# Mutating an antibody against a GatB/YqeY domain protein

The target is a GatB/YqeY domain-containing protein from the Microgenomates group: MLSADRIKAEMVAAMKSGDALKVSVLRMLISALGYKQIDVQRDLTDEDVTVVVQNEAKKRREAIESFAKAGRTESVAKEKRELEILQAYLPK

The starting antibody Fv, with its heavy chain (HC) and light chain (LC) each numbered sequentially: VH: QVQLLESGGKLVKPGGSLRLSCAASGFIVLVDEMIWIRQAPGKGLEWISYIMPMVDLTIYADSLMGRFTISRDNAKNSLYLQMNSLRTEDTAVYYCARLGNGRDSYGSSGTATLHWGQGTLVTVSS VL: DIVMTQSPLSLPVTPGEPASISCRSSQSLANNGYGSFLEWYLQKPGQSPQLLIYLDSNRASGVPDRFSGSGSGTDFTLKISRVEAEDAGVYYCMQRVGLHITFGGGTKVEIK

In silico complex, binder last:
């Protein structure tokens, strides 16, 4: 079960370990959670958090498809790495 | 336009307290990482505190020894630094800064860079 | 904390000549091919710091192309190909990956 508190703890852990890409992805994700909270005007449920993560992952999949069509292999690799980080928070 | 305006800096005696304010516009303080940085006269830049988006998870430089508290007021879109037990070595220009969400043009993670205020001078002297 | 070591402390430069500033981190700042989370700032007298370079080598908007960043992992360099009078000030490197943000000690560039 995914929660906002878990994602925040993961960001602190990534900062302590110096995992630069994970920090960058989680910074982006935490900001998206913040905008969701402003929009709904209540505390986020675990389902809300899951939906936000799913939406970010979908954006990565769309970017992968677009870059692959354009032959942009390095951009595809970047998007895939970000997708992997996001997918770790989603149910299988 | 992102803008940050610090205020509240003044002369304070050692042992005193002072609260600095940072009024923000062009973004929402709740959803971005916010930090305080200071610079003593003639010295380099020193990060002093951080507040995580959405919650009041805060991180401080060890040198502060628990004397400072970062906070925000979402209704006023403002960041604060409460400074207690002030010492002469706390004399500095204090900058409020925003670390943006770091999205690139494709909405993926990119770089998050600091947007700085203009600073407010705190002088701690007898 | 990630310690950022900057050299030289002071760099007098004749206008039109190149300048080079070094920054070393105590831990890798690499982002697995996504660049390194290392930034360069210029603080002109009486001003707040201005971003010059982000992700170790990308120029910020409006920064002249005489500024370039390079390096990887733990060793980074800022180069100014032809120094101009307006380039005077103190240059700082910064990392923002670790738990605490840290800056290099600064390099004062003086125009002779």

All structures and effects described here are computed predictions, unverified by experiment.

## 1. HC S109→T and LC L99→R

HC S109, in CDR-H3, hydrogen-bonds to target S24, K78 and E82, while LC L99 rests against target M15 and K16. Do S109→T and L99→R strengthen or weaken the complex?

They are predicted to weaken it, so both are dropped. Threonine loses the bond to S24, and arginine only grazes M15. An extra methyl may disturb the polar site, and a charge probably suits methionine poorly.

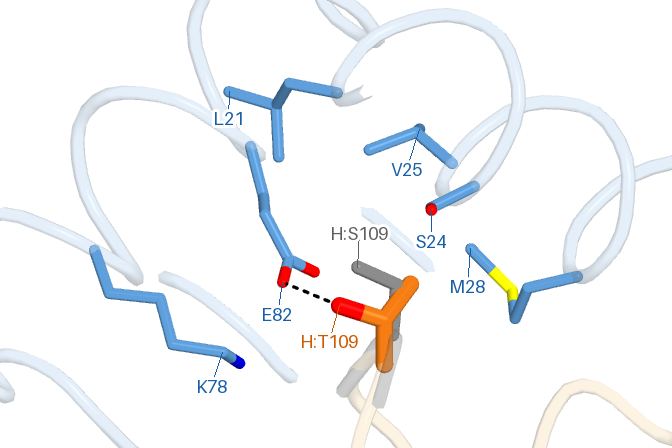
HC S109→T near target S24, K78 and E82, with the old side chain gray, the new one orange and the target blue. These views use one predicted model apiece and draw its polar contacts as dashes; the description keeps to bonds found in a majority of the models.

## 2. HC Y106→W and LC Y34→P

HC Y106 leans on target F67, and LC Y34 on target K78. With Y106→W and Y34→P, is binding tightened or loosened?

Seemingly neither, in the model, and the starting design stays. Tryptophan keeps F67 and reaches target S66, while proline makes no lasting contact. The changes may cancel, or both may matter little.

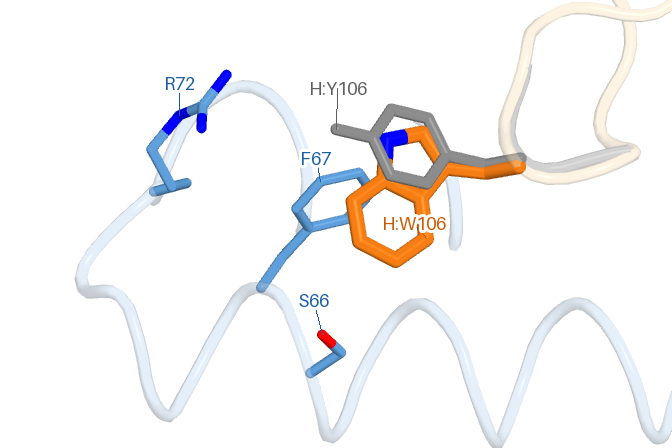
HC Y106→W with target S66, F67 and R72.

## 3. HC R103→G and LC R96→K

HC R103 touches target M28 and forms a salt bridge with E56, close to the positive K59 and R60. LC R96 sits near another positive charge, target R27. Do R103→G and R96→K make the binder less effective?

No, it is predicted to be about as effective, and neither is kept. Glycine gives up arginine's contacts, while lysine gains a backbone hydrogen bond with R27. Relief from repulsion may offset the lost salt bridge.

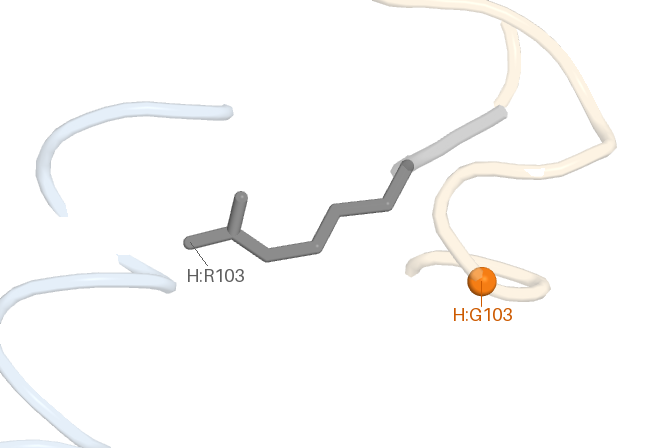
HC R103→G, with the old binder laid onto the new pose.

## 4. HC S108→G and LC L99→A

HC S108 hydrogen-bonds to target R60 and E79, and LC L99 covers target M15 and K16. What happens to binding with S108→G and L99→A?

Predicted binding decreases. Glycine loses both bonds, and alanine scarcely reaches M15. Either the missing hydroxyl or the smaller nonpolar surface could be responsible.

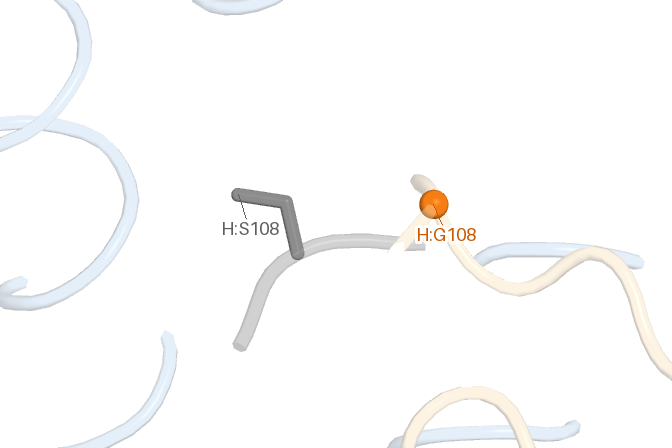
HC S108→G, with the old binder laid onto the new pose.

## 5. HC P53→W and HC Y106→I

HC P53, in CDR-H2, meets target I30, and HC Y106 meets target F67. Do P53→W and Y106→I strengthen or weaken the complex?

They strengthen it in the model, making this the best design so far. Isoleucine touches both A63 and F67, a nonpolar patch that plausibly suits it. Tryptophan has no steady contact, but HC M52 takes over I30 and HC Y50 reaches target M15, so replacing proline may help the loop resettle. Both mutations carry forward, and their contributions cannot be separated.

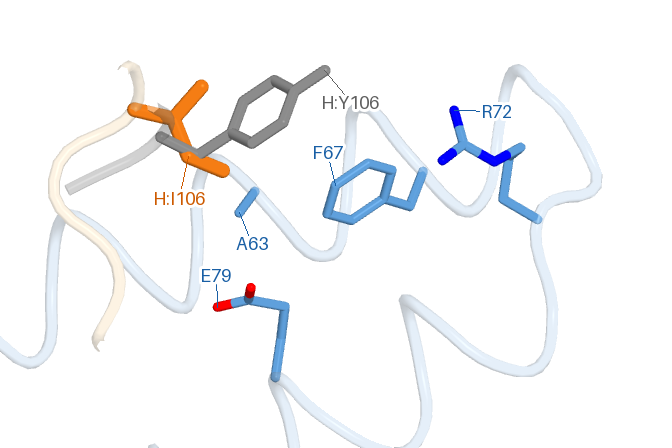
HC Y106→I with target A63, F67, R72 and E79.

## 6. HC V31→P and HC R103→L

HC V31, in CDR-H1, lies against target S31, G34 and Y35, and HC R103 against target M28. With V31→P and R103→L, is binding tightened or loosened?

Loosened, by the look of the prediction. Proline trades S31 for I38, and leucine spreads across M28, S31, A32 and Y35, while HC I106 loses F67. The added nonpolar contact may come at the expense of fit elsewhere.

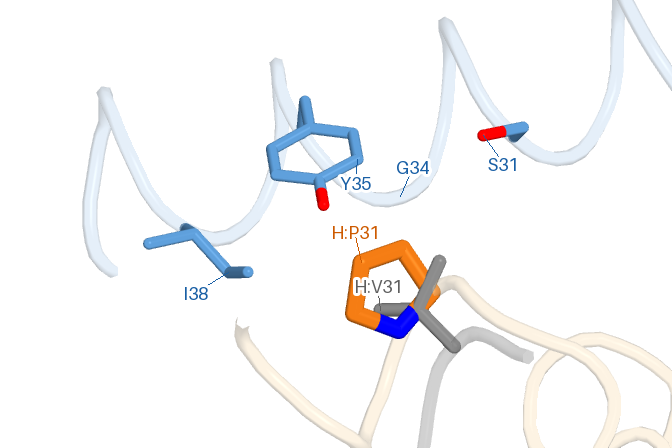
HC V31→P with target S31, G34, Y35 and I38.

## 7. HC N101→D and LC F37→Y

HC N101 hydrogen-bonds to target S31, and LC F37 sits against target A20. Do N101→D and F37→Y make the binder less effective?

No, it is predicted to be more effective, and both join the best design so far. Tyrosine keeps the A20 contact and adds a hydrogen bond to its backbone, a plausible benefit of the hydroxyl. Aspartate still touches S31, without the hydrogen bond, and HC G107 regains a backbone bond with target R60. Either mutation could be behind the gain.

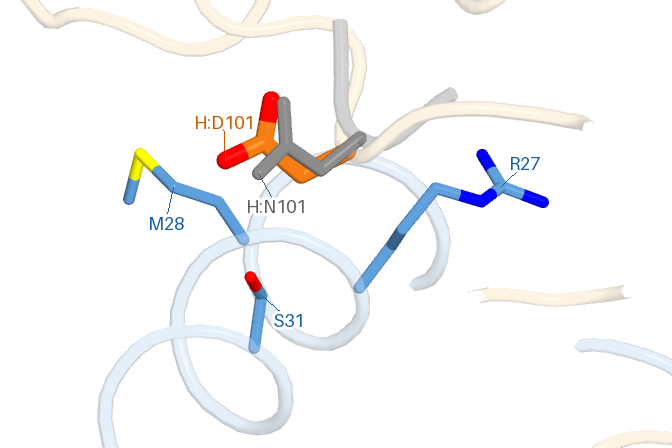
HC N101→D with target R27, M28 and S31.

## 8. HC S105→P and HC S108→G

HC S105 has no steady target contact, while HC S108 hydrogen-bonds to target E79. What happens to binding with S105→P and S108→G?

Computed binding decreases. Proline adds no contact, glycine only brushes target M28, and neighboring residues lose target F67 and backbone bonds with R60 and K78. Changing backbone flexibility at two places probably reshapes CDR-H3.

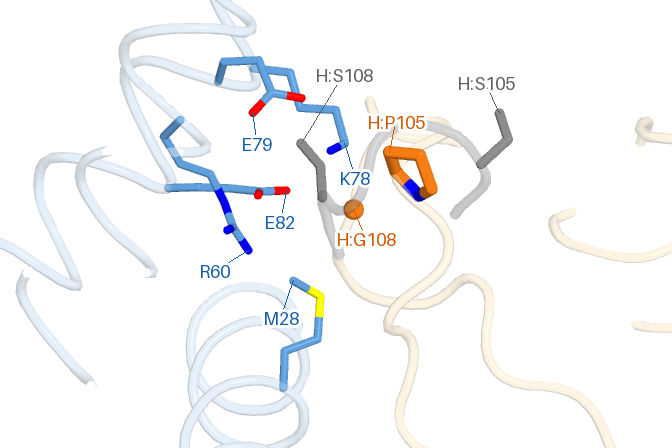
HC S105→P and S108→G with target M28, R60, K78, E79 and E82.

## 9. HC G110→N and LC V97→F

HC G110 just reaches target S24, and LC V97 makes no lasting contact. Do G110→N and V97→F strengthen or weaken the complex?

The model says they weaken it. Asparagine finds no partner, and phenylalanine merely skims target G18. HC S109 loses S24, V25 and its backbone bond with E82, suggesting that the neighboring glycine helps position it.

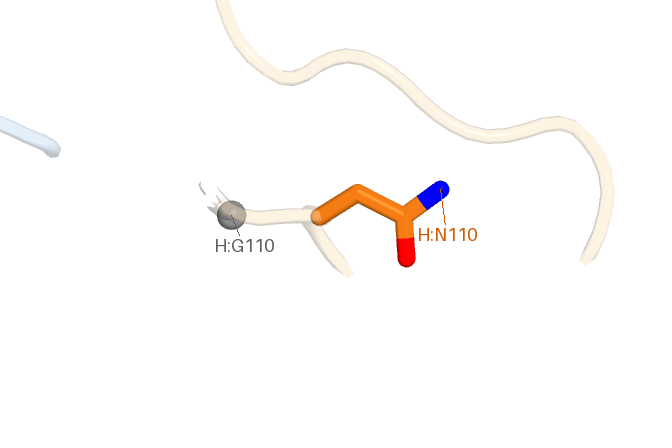
A close-up of HC G110→N.

## 10. HC L57→I and LC Y37→F

HC L57 touches target M15, and LC Y37 hydrogen-bonds to the backbone of target A20. With L57→I and Y37→F, is binding tightened or loosened?

Greatly loosened, the prediction suggests. Both new residues still touch their partners, but the A20 bond disappears, the pose shifts and HC R103 loses its salt bridge with target E56. This supports a role for the tyrosine hydroxyl, though isoleucine's different branching may also contribute.

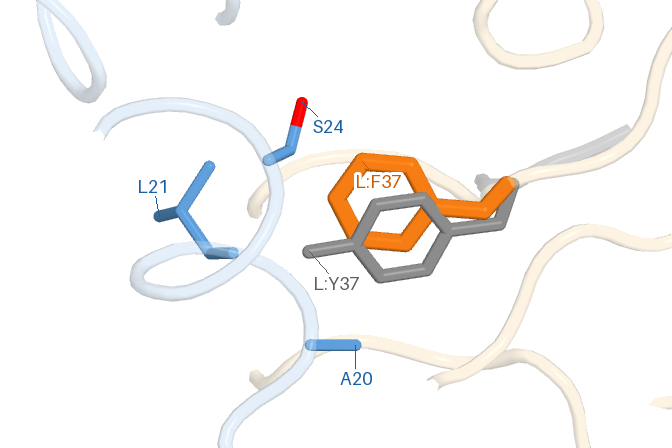
LC Y37→F near target A20, L21 and S24, with the old binder laid onto the new pose.

## 11. HC D101→Q and LC L99→A

HC D101 contacts target S31, and LC L99 contacts target M15 and K16. Do D101→Q and L99→A make the binder less effective?

Yes, it is expected to be less effective. Alanine keeps only M15. Glutamine moves to target M28, while HC R103 loses both M28 and E56, perhaps displaced by the longer side chain.

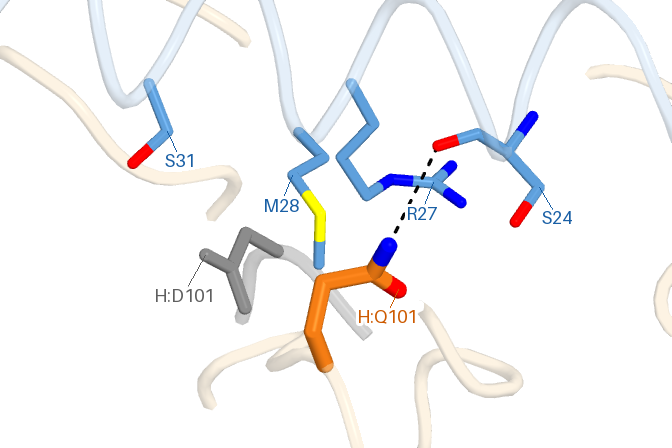
HC D101→Q with target S24, R27, M28 and S31.

## 12. HC W53→A and LC I101→Y

Neither HC W53 nor LC I101 touches the target consistently. What happens to binding with W53→A and I101→Y?

Predicted binding falls sharply. Alanine grazes target I30, and tyrosine grazes target R27. HC Y50 and M52 lose the contacts they gained when W53 arrived, so tryptophan may support CDR-H2 indirectly. The bulkier LC residue could also be disruptive.

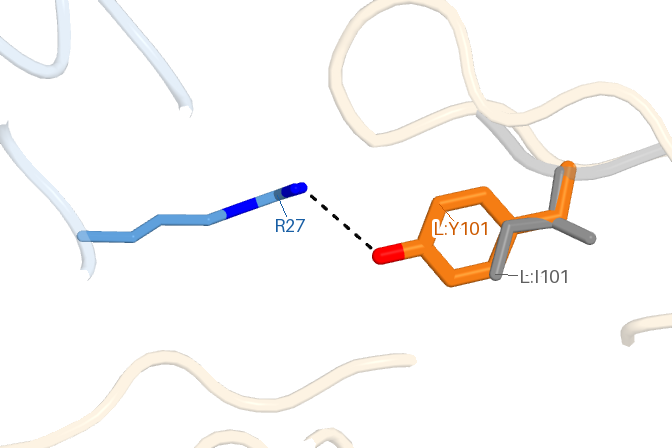
LC I101→Y near target R27, with the old binder laid onto the new pose.

## 13. HC V31→Q and HC V55→Y

HC V31 fits against target S31, G34 and Y35, and HC V55 against target K8 and V12. Do V31→Q and V55→Y strengthen or weaken the complex?

They are predicted to weaken it greatly. The model cannot place the antibody reliably, so there are no new contacts to interpret. Larger, more polar side chains may fit poorly against these helical surfaces.

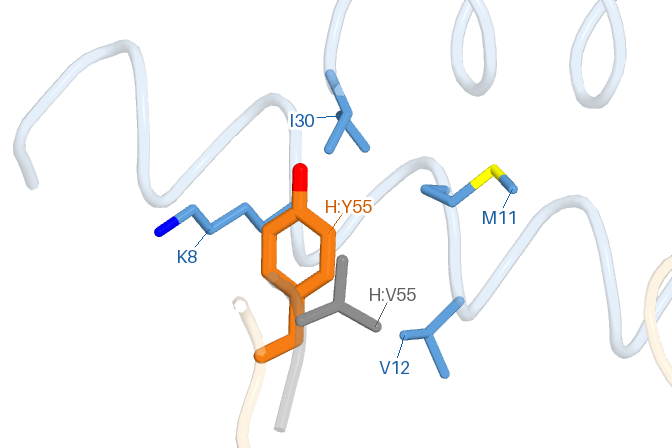
HC V55→Y near target K8, M11, V12 and I30, with the variant laid onto the earlier design's pose.

## 14. HC S109→E and LC L99→I

HC S109 nestles against target S24 and V25 and hydrogen-bonds to K78 and E82. LC L99 spans target M15 and K16. With S109→E and L99→I, is binding tightened or loosened?

Much loosened, by the look of the model. Glutamate forms a salt bridge with target R72 but abandons S24, V25 and E82, and isoleucine keeps only M15. Serine's site is probably too tight, and too near the acidic E82, for glutamate.

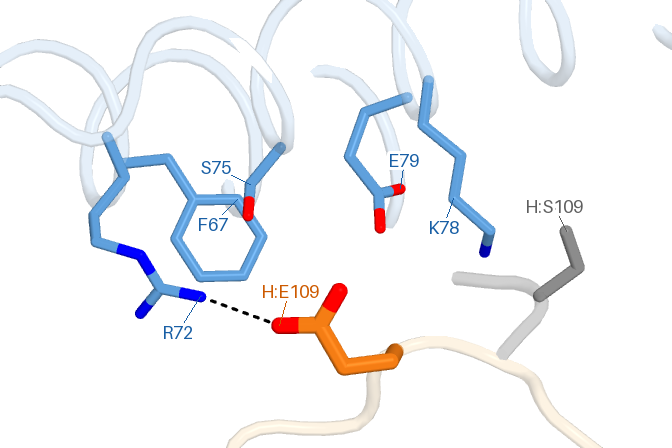
HC S109→E near target R72, K78 and E79, with the old binder laid onto the new pose.

## 15. HC S108→D and HC A112→T

HC S108 hydrogen-bonds to target E79, and HC A112 lies against target R27. Do S108→D and A112→T make the binder less effective?

Yes, far less effective in the prediction. Aspartate pairs with target K78 instead, threonine hardly meets R27, and the salt bridge from HC R103 to target E56 breaks. Repulsion from E79 or crowding near R27 may pull the loop out of place.

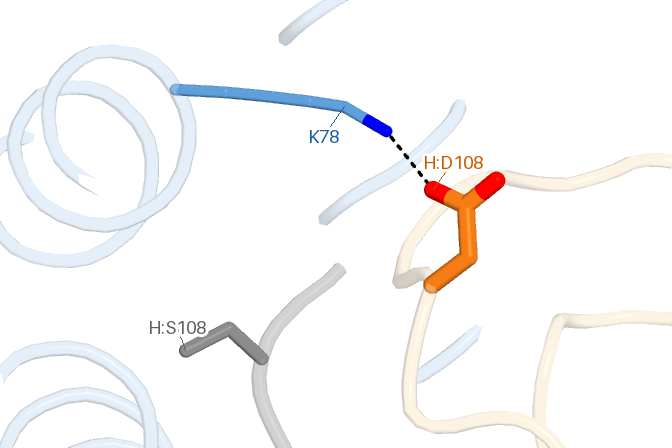
HC S108→D near target K78, with the old binder laid onto the new pose.

## 16. HC V31→I and LC Y34→G

HC V31 touches target S31, G34 and Y35, while LC Y34 now leans on target R81 and hydrogen-bonds to it. What happens to binding with V31→I and Y34→G?

Predicted binding stays about the same, and neither is kept. Isoleucine preserves valine's contacts and adds I38, while glycine loses R81. The HC position appears to tolerate a similar branched side chain, and the LC tyrosine again looks replaceable, unless the effects cancel.

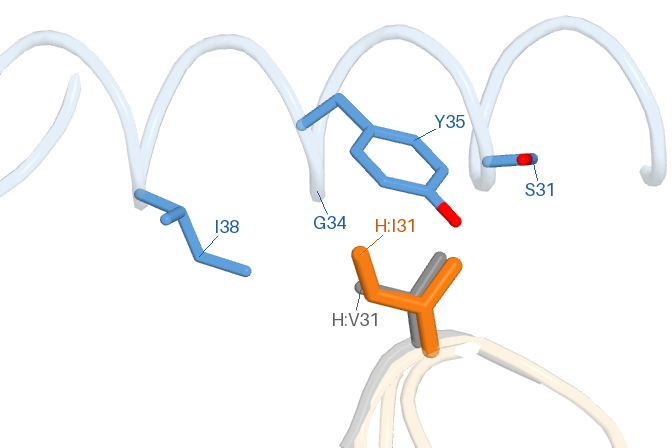
HC V31→I with target S31, G34, Y35 and I38.

## 17. HC V31→H and HC M54→D

HC V31 rests on target S31, G34 and Y35. HC M54 covers target I30 and G34 and has a backbone hydrogen bond with K8. Do V31→H and M54→D strengthen or weaken the complex?

They weaken it severely in the model, which finds no trustworthy binding arrangement. Contacts cannot explain the result, but a polar ring and a negative charge plausibly suit this largely nonpolar surface poorly.

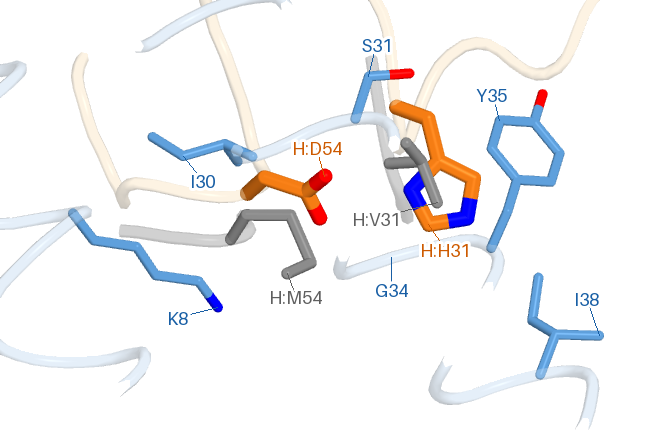
HC V31→H and M54→D with target K8, I30, S31, G34, Y35 and I38.

## What this target wants

The best design overall is variant 7, carrying HC P53→W, N101→D and Y106→I with LC F37→Y. It is predicted to bind far better than the start, with moderate confidence in the modelled interface.

Its sequence is: VH: QVQLLESGGKLVKPGGSLRLSCAASGFIVLVDEMIWIRQAPGKGLEWISYIMWMVDLTIYADSLMGRFTISRDNAKNSLYLQMNSLRTEDTAVYYCARLGDGRDSIGSSGTATLHWGQGTLVTVSS VL: DIVMTQSPLSLPVTPGEPASISCRSSQSLANNGYGSYLEWYLQKPGQSPQLLIYLDSNRASGVPDRFSGSGSGTDFTLKISRVEAEDAGVYYCMQRVGLHITFGGGTKVEIK

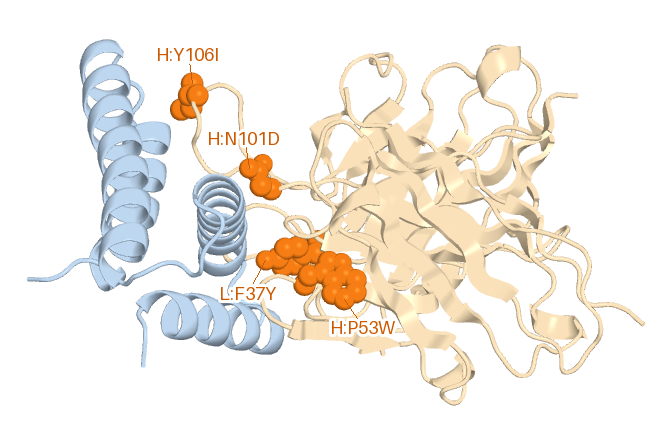
The final complex, with the target pale blue, the binder pale orange and side chains that differ from the start as orange spheres.

Mutations came in pairs, so preferences at single positions are inferences. The predictions favor nonpolar contacts along the target's helices: valine or isoleucine at HC 31 against target G34 and Y35, HC M54 over target I30, HC V55 against target V12, and HC I106 on target F67. HC L57 and LC L99 cover target M15, and every variant replacing either fares worse. HC W53 seems useful even without steady contact.

The favored polar contacts come from small residues in CDR-H3: HC S108 bonding to target E79, S109 to target K78 and E82, and G107 to target R60, with G110 and A112 kept small. LC Y37 supplies a hydroxyl to the backbone of target A20, HC D101 sits against target S31, and HC E33, never varied, pairs with target R27. HC R103 and LC Y34 look less essential.

The predictions argue against large polar residues at HC 31, a charge at HC 54, and acidic residues at HC 108 or 109, where new salt bridges accompany a much poorer computed fit.